User: The target is an Actinomycetes DUF4253 domain-containing protein: MGWQGPVNHHPPSPLSAMLRSWEDRFGVRVVRVGFDTLDVSVAAPPVTEEHALHVAAEHFAFCPDNVQQGPETLREYAKAIQGGNSWSFWWD

The starting minibinder is: SPSAKIAYFSFMALEYAESGNKSELKSFIEEFGEKADEFSEEEKKGFKFQAKVWIEYFEELQALKSN

This is the structural model for those sequences.
């Protein structure tokens, strides 16, 4: 069984490129892969409001449902991930 | 497919917003929106939400640069 969450929203290669970038910039490591979910640990998260806003935009492109079915603004989403050591994604 | 088009839209919108050119971002959103008649109602709702969010993000980036 493979990771299938992004199939409905994004081709796999842009998502792989984003994950690779996050591994390099934030020490992201995949800790769980479900049918339509992805959970990662984050060793060095964004800690400023401006940096967290940029990362929130990347999350939105990576997984739009996280914002649309959650806080509904990037500003609030950014507050939720600022300094956080775990990111969770769900594709509806 | 609509899913592939929406995925393309999301990452392209991010690049346009980061580029700092409001006109290109708005034009890209408008061009993509002209295809919306082919989308389901749920897909149209998702697109409208994304368009709103990407414009707001661009405006926040510009506010940060102006301050």
């Amino acid at each position: 069984m493979g990771w299938q969450g992004p199939v409905n929203h994004h081709p796999p290669s842009p998502l792989s490129a984003m994950l690779r970038s996050w591994e390099d910039r934030f020490g992201v490591r995949v800790v769980r892969v479900g049918f339509d979910t992805l959970d990662v640990s984050v060793a060095a998260p964004p800690v400023t409001e401006e940096h967290a806003l940029h990362v929130a935009a990347e999350h939105f492109a990576f997984c739009p449902d996280n914002v649309q079915q959650g806080p509904e603004t990037l500003r609030e989403y950014a507050k939720a991930i600022q300094g956080g050591n775990s990111w969770s994604f769900w594709w509806d | 497919s609509p899913s592939a088009k929406i995925a393309y839209f999301s990452f392209m919108a991010l690049e346009y917003a980061e580029s700092g050119n409001k006109s290109e971002l708005k034009s890209f959103i408008e061009e993509f929106g002209e295809k919306a008649d082919e989308f389901s109602e749920e897909e149209k709702k998702g697109f409208k939400f994304q368009a709103k969010v990407w414009i707001e993000y661009f405006e926040e980036l510009q506010a940060l640069k102006s301050n």

Where do they meet?

Advisor: Binder helices 1 and 3 cover a mostly helical target surface, nonpolar around Ala57, Phe60, Ala61 and Leu74, with charged edges. Every structure and outcome here comes from prediction, not experiment.

User: Claim: replacing binder Ser3 with Asn, Leu14 with Ala and Val53 with Ile leaves binding about equal. True or false?

Advisor: False; the variant is predicted to bind worse than its parent, the starting design. Ala14 loses leucine's packing on target Ala57, Glu58 and Ala61, probably leaving a gap, and the pose shifts. Ile53 keeps valine's contacts, while position 3 makes no steady ones.

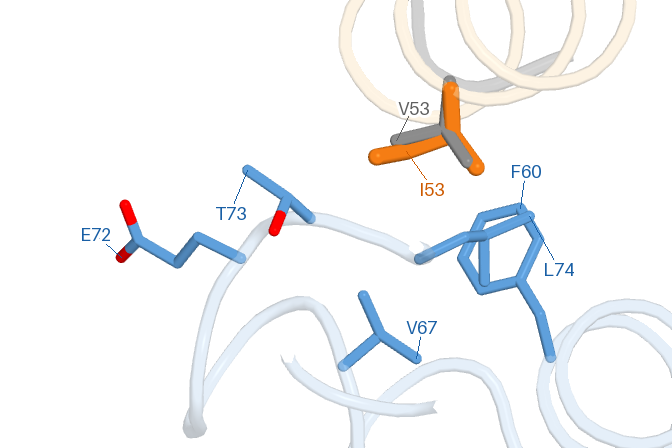
Val53 to Ile, old side chain gray and new orange, with target Phe60 and Leu74 in blue. Each close-up shows one of several predicted models, with close polar atoms joined by dashes; the text goes by what most predictions agree on, which may be fewer bonds.

User: Is Ala7 to Asn with Gln50 to Arg deleterious?

Advisor: Yes, predicted binding falls. Arg50 keeps target Phe60 and adds Pro64, and position 7 has no steady contact either way, so the contacts don't explain it.

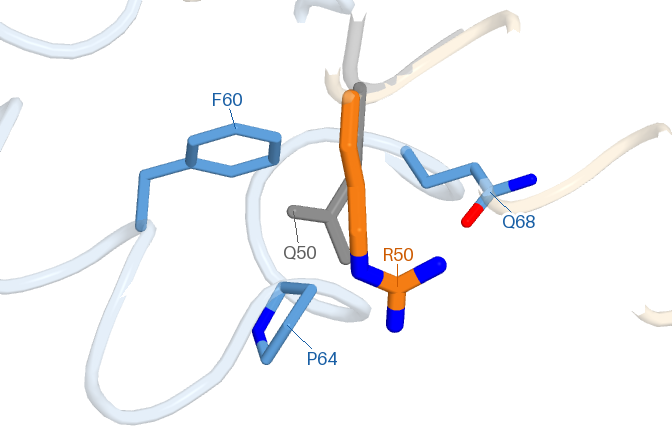
Gln50 to Arg near target Phe60 and Pro64.

User: Is binding gained or reduced with Leu14 to Ile, Phe49 to Leu and Glu60 to Leu?

Advisor: Greatly reduced, in the prediction. Ile14 misses target Ala61, and Leu49 only grazes Gln68 where the ring covered Phe60, Val67, Gln68 and Glu72. Leu60 trades a salt bridge with target Arg75 for packing. Lost aromatic coverage may matter most.

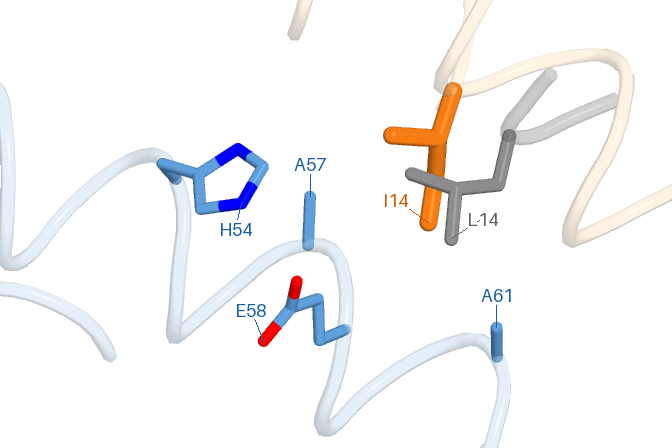
Leu14 to Ile near target Ala57, Glu58 and Ala61.

User: Does a variant with Tyr57 to Arg and Leu61 to Tyr match the parent?

Advisor: No, it is predicted to bind far worse and cannot be placed reliably. Tyr57 normally lies against target Leu53, Ala57 and Leu74 and hydrogen-bonds to His54, which Leu61 also touches. Arginine probably suits that nonpolar patch poorly.

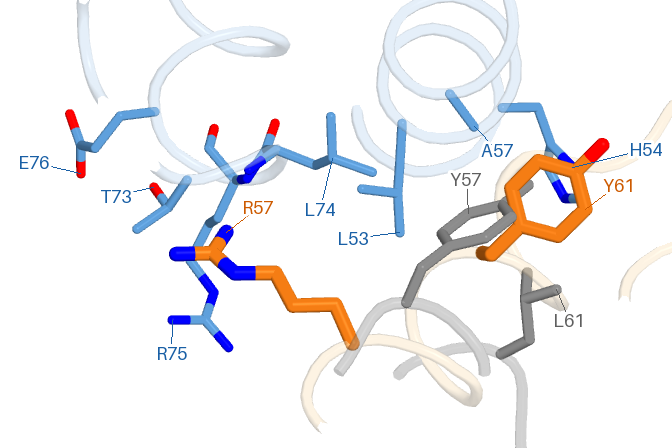
Tyr57 to Arg and Leu61 to Tyr, overlaid on the parent's pose near target Leu53, His54 and Leu74.

User: Is Glu18 to Arg with Phe49 to Trp harmful?

Advisor: Yes, the prediction is weaker binding. Arg18 hydrogen-bonds to target His54, now at its backbone, and adds a salt bridge with Glu58. Trp49 keeps phenylalanine's partners, so the contacts offer no clear cause.

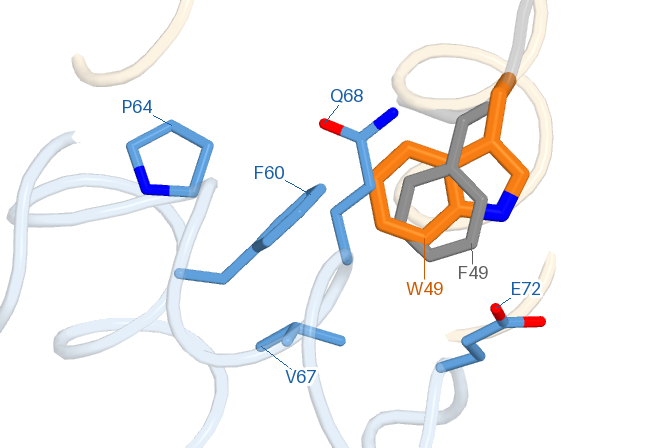
Phe49 to Trp near target Phe60, Val67 and Gln68.

User: Which way does binding go with Phe11 to Leu and Leu61 to Met?

Advisor: Predicted binding drops. Leu11 keeps target Pro14 and reaches His10 but loses Leu15, Met18 and Ala61, suggesting it underfills the ring's space. Met61 leaves target His54 for Glu50 and Leu53.

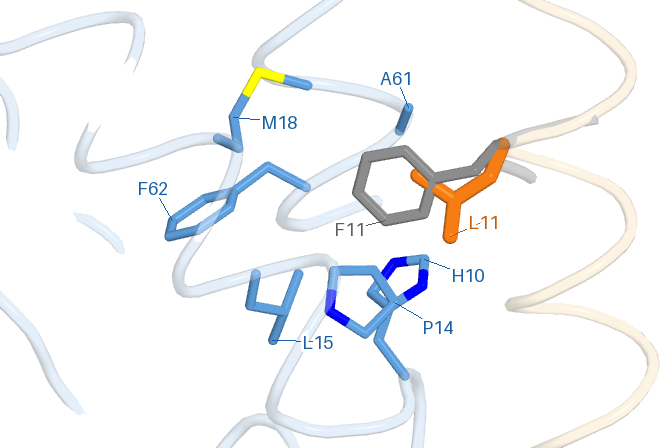
Phe11 to Leu near target Pro14, Leu15 and Met18.

User: Claim: Gly46 to Pro, Val53 to Ile and Glu60 to Arg together change little. True?

Advisor: False; computed binding is much worse. Arg60 forms a salt bridge with target Glu49 but puts positive charge beside Arg75, glutamate's former partner. Repulsion could contribute, as could Pro46 straining helix 3. Ile53 retains its contacts.

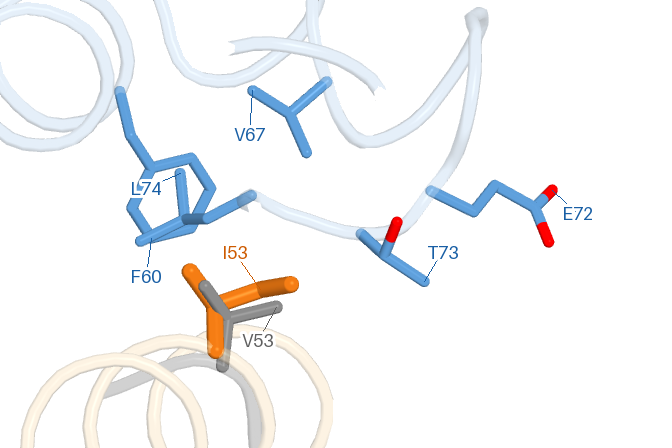
Val53 to Ile near target Phe60 and Leu74.

User: Is Phe49 to Lys with Val53 to Trp deleterious?

Advisor: Yes, according to the prediction. Of phenylalanine's target partners, Lys49 keeps only Gln68. Trp53 spreads onto Val67, Gln68, Glu72 and Thr73, apparently without compensating.

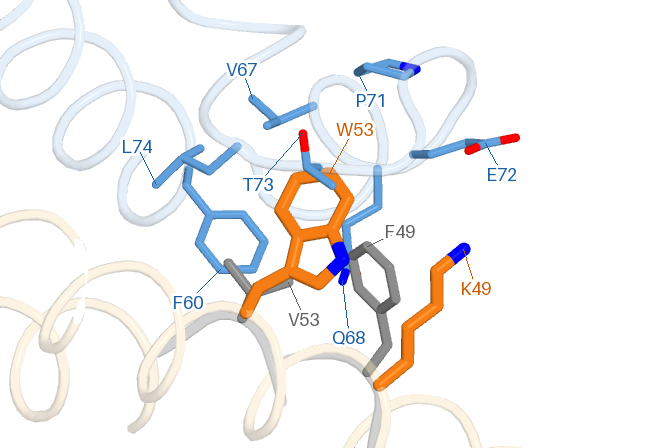
Val53 to Trp and Phe49 to Lys near target Phe60, Val67 and Gln68.

User: Is binding gained or reduced with Leu14 to Arg, Phe49 to Leu and Val53 to Pro?

Advisor: Sharply reduced in the model, with no dependable pose. All three original side chains pack against the target, and a mid-helix proline may also distort the binder.

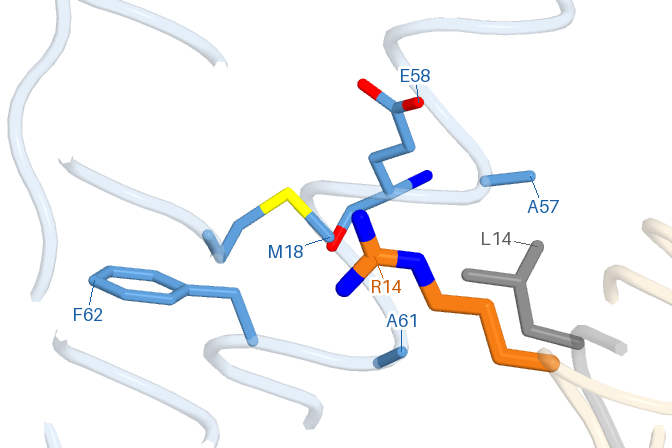
Leu14 to Arg, overlaid on the parent's pose near target Ala57, Glu58 and Ala61.

User: Does Glu42 to Arg with Gly46 to Met bind about like the parent?

Advisor: No, it is predicted to bind better and becomes the parent. Where glutamate had no steady contact, Arg42 hydrogen-bonds to the backbone of target Asp92, an acidic residue that plausibly favors a positive neighbor. Met46, like glycine, only brushes target Gln68 but may steady the helix.

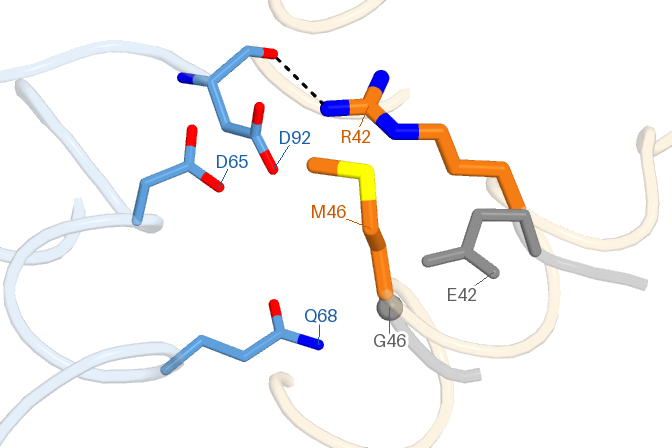
Glu42 to Arg and Gly46 to Met near target Gln68 and Asp92.

User: Are Val53 to Ile, Glu60 to Leu and Leu64 to Ile harmful together?

Advisor: No, they improve predicted binding and all carry forward. Glu60 only grazes target Leu53 and Arg75 in this parent, whereas Leu60 packs against Leu53, a likely hydrophobic gain. Both isoleucines keep their predecessors' partners, and binder Met46 settles onto target Pro64 and Gln68. Ile53 and Leu60 also appeared in weaker variants, so context matters.

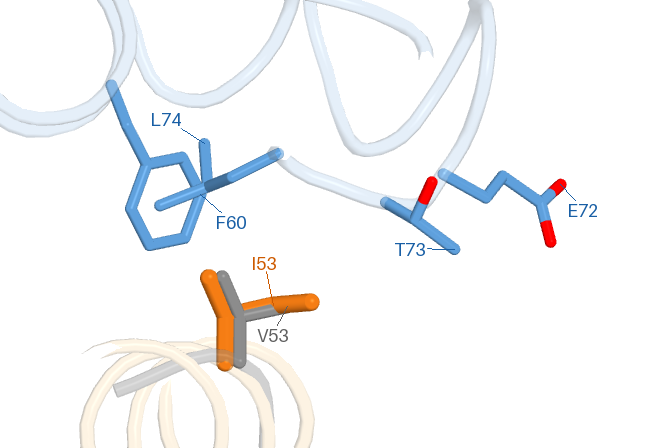
Val53 to Ile near target Phe60 and Leu74.

User: Is binding gained or reduced with Arg42 to Lys and Lys45 to Gln?

Advisor: Neither; predicted binding is about the same, and the parent stays. Lys42 keeps the backbone hydrogen bond to target Asp92, though not the packing and salt bridge arginine shows here. Position 45 just skims target Gln68 either way.

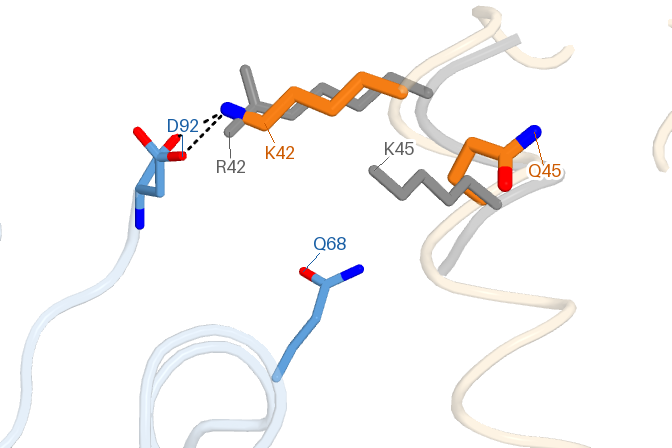
Arg42 to Lys and Lys45 to Gln near target Gln68 and Asp92.

User: Claim: Ser10 to Leu with Arg42 to Tyr is neutral. True?

Advisor: False; it is expected to bind far worse. Tyr42 loses hold of target Asp92. Leu10 extends from target Ala61 to Phe60 and Pro64, while binder Gln50 loses Pro64, perhaps through crowding.

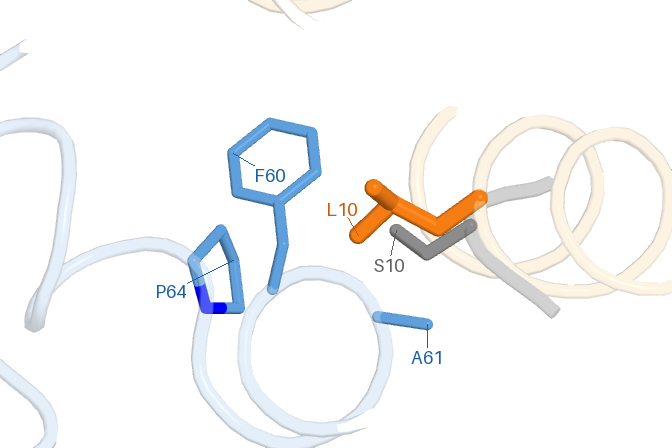
Ser10 to Leu near target Phe60, Ala61 and Pro64.

User: Is Phe49 to Tyr with Leu60 to Phe deleterious?

Advisor: Yes, strongly so in the prediction. Tyr49 hydrogen-bonds to target Glu72's backbone but loses Val67, while the new ring at 60 adds target Arg75. Binder Arg42 loses its hydrogen bond and Met46 its packing, suggesting that end of the helix is disturbed.

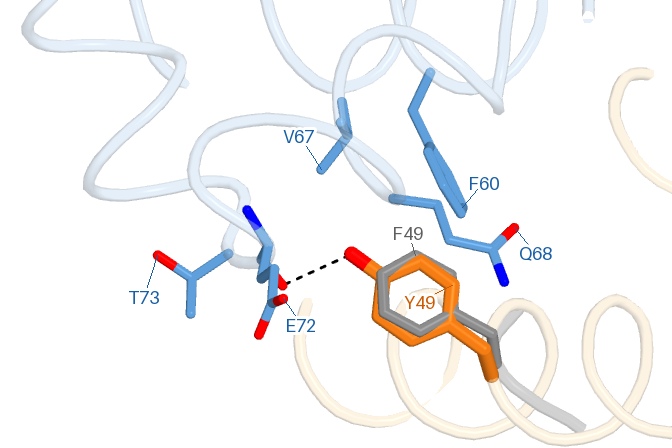
Phe49 to Tyr near target Phe60, Val67 and Glu72.

User: Which way does binding go with Ala7 to Ile and Glu59 to Asp?

Advisor: Predicted binding rises, making this the parent. Unlike alanine, Ile7 lightly touches target Pro14, Leu15, Ala61, Phe62 and Pro64, possibly seating helix 1 better. Binder Ser10 gains a hydrogen bond to target Ala61's backbone, Pro2 reaches Trp91 and Leu60 reaches Arg75. Position 59 makes no steady contact.

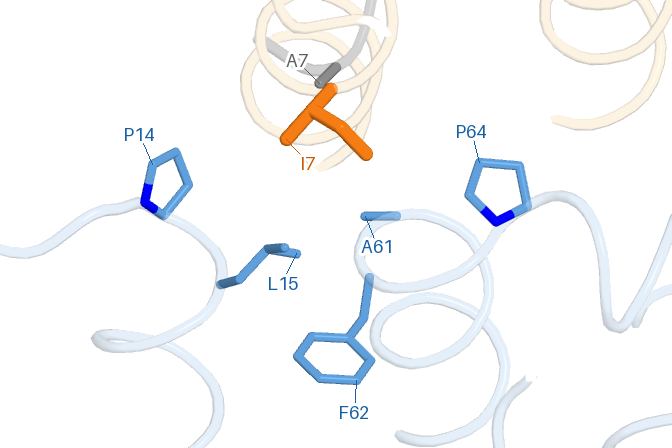
Ala7 to Ile near target Pro14, Leu15 and Phe62.

User: Does Phe11 to Trp with Leu60 to Phe match the parent?

Advisor: No, modelled binding is worse. Trp11 loses target Leu15, while position 60 keeps its partners. Binder Glu18 and Leu61 lose target His54, and Tyr57 loses Leu53, so the added bulk may disturb the fit.

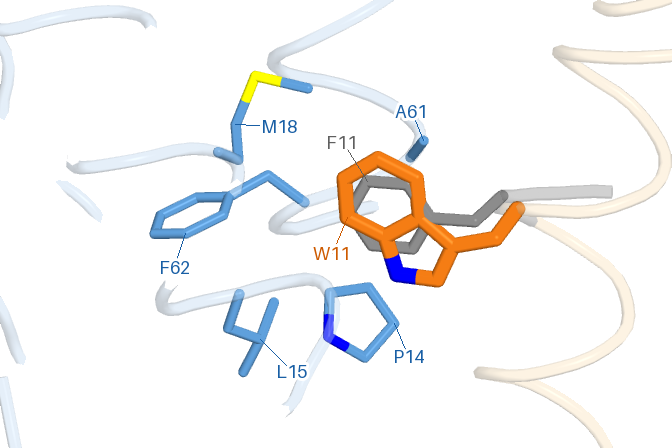
Phe11 to Trp near target Leu15, Met18 and Phe62.

User: Are Phe11 to Leu, Tyr57 to Leu and Leu60 to Phe harmful together?

Advisor: Yes, predicted binding is far worse, and the pose is uncertain. Removing rings from both helices probably sacrifices packing around target Met18 and Leu74, and leucine cannot supply tyrosine's hydrogen bond to His54.

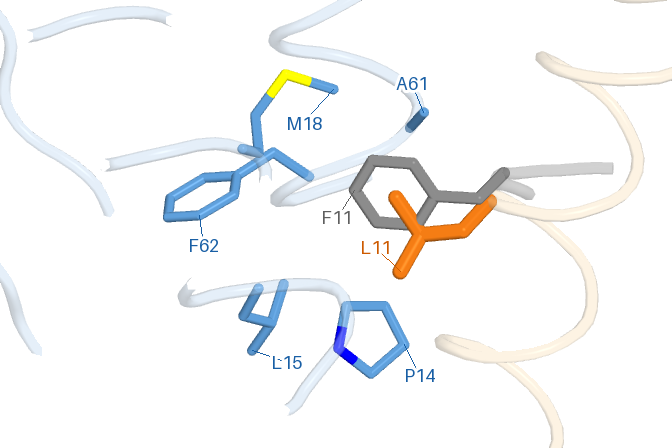
Phe11 to Leu near target Pro14, Leu15 and Met18.

User: Is binding gained or reduced with Ile7 to Val, Leu14 to Glu and Phe49 to Tyr?

Advisor: Much reduced, as computed. Glu14 loses target Ala61 and sits near Glu58, probably repelling it. Tyr49 loses target Val67 and Glu72, and Val7 packs only against Pro14.

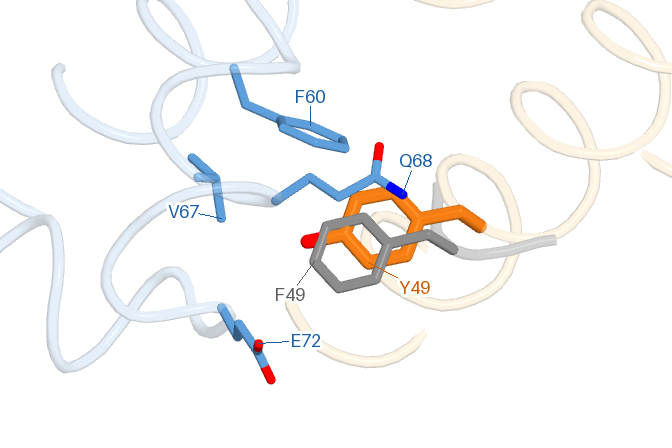
Phe49 to Tyr near target Phe60, Val67 and Gln68.

User: Which design comes out best?

Advisor: The one carrying Ile7, Arg42, Met46, Ile53, Asp59, Leu60 and Ile64. It has a confidently modelled interface and is predicted to bind far better than the start: SPSAKIIYFSFMALEYAESGNKSELKSFIEEFGEKADEFSEREKKMFKFQAKIWIEYFDLLQAIKSN

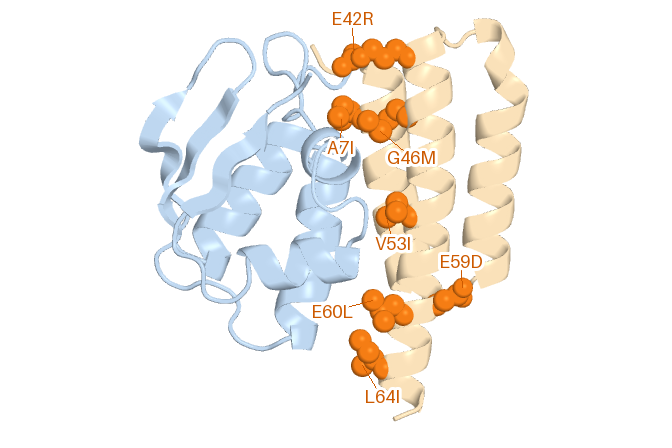
The final complex, target pale blue and binder pale orange, with side chains that differ from the start as orange spheres.

User: What does this target want from a binder?

Advisor: The predictions favor a nonpolar core: binder Phe11 against target Leu15 and Met18, Leu14 on Ala57 and Ala61, and Phe49, Ile53 and Trp54, which is never varied, around target Phe60. Binder Tyr57 adds both packing and a hydrogen bond to target His54.

At the edges, they favor Arg or Lys at binder position 42 facing target Asp92, a small Ser10, and aliphatic side chains at 7, 46 and 60. They disfavor replacing the core rings, even with other aromatics, as well as prolines in helix 3, phenylalanine at 60, and like charges beside target Glu58 or Arg75. Because replacements come in groups, these individual preferences remain inferences.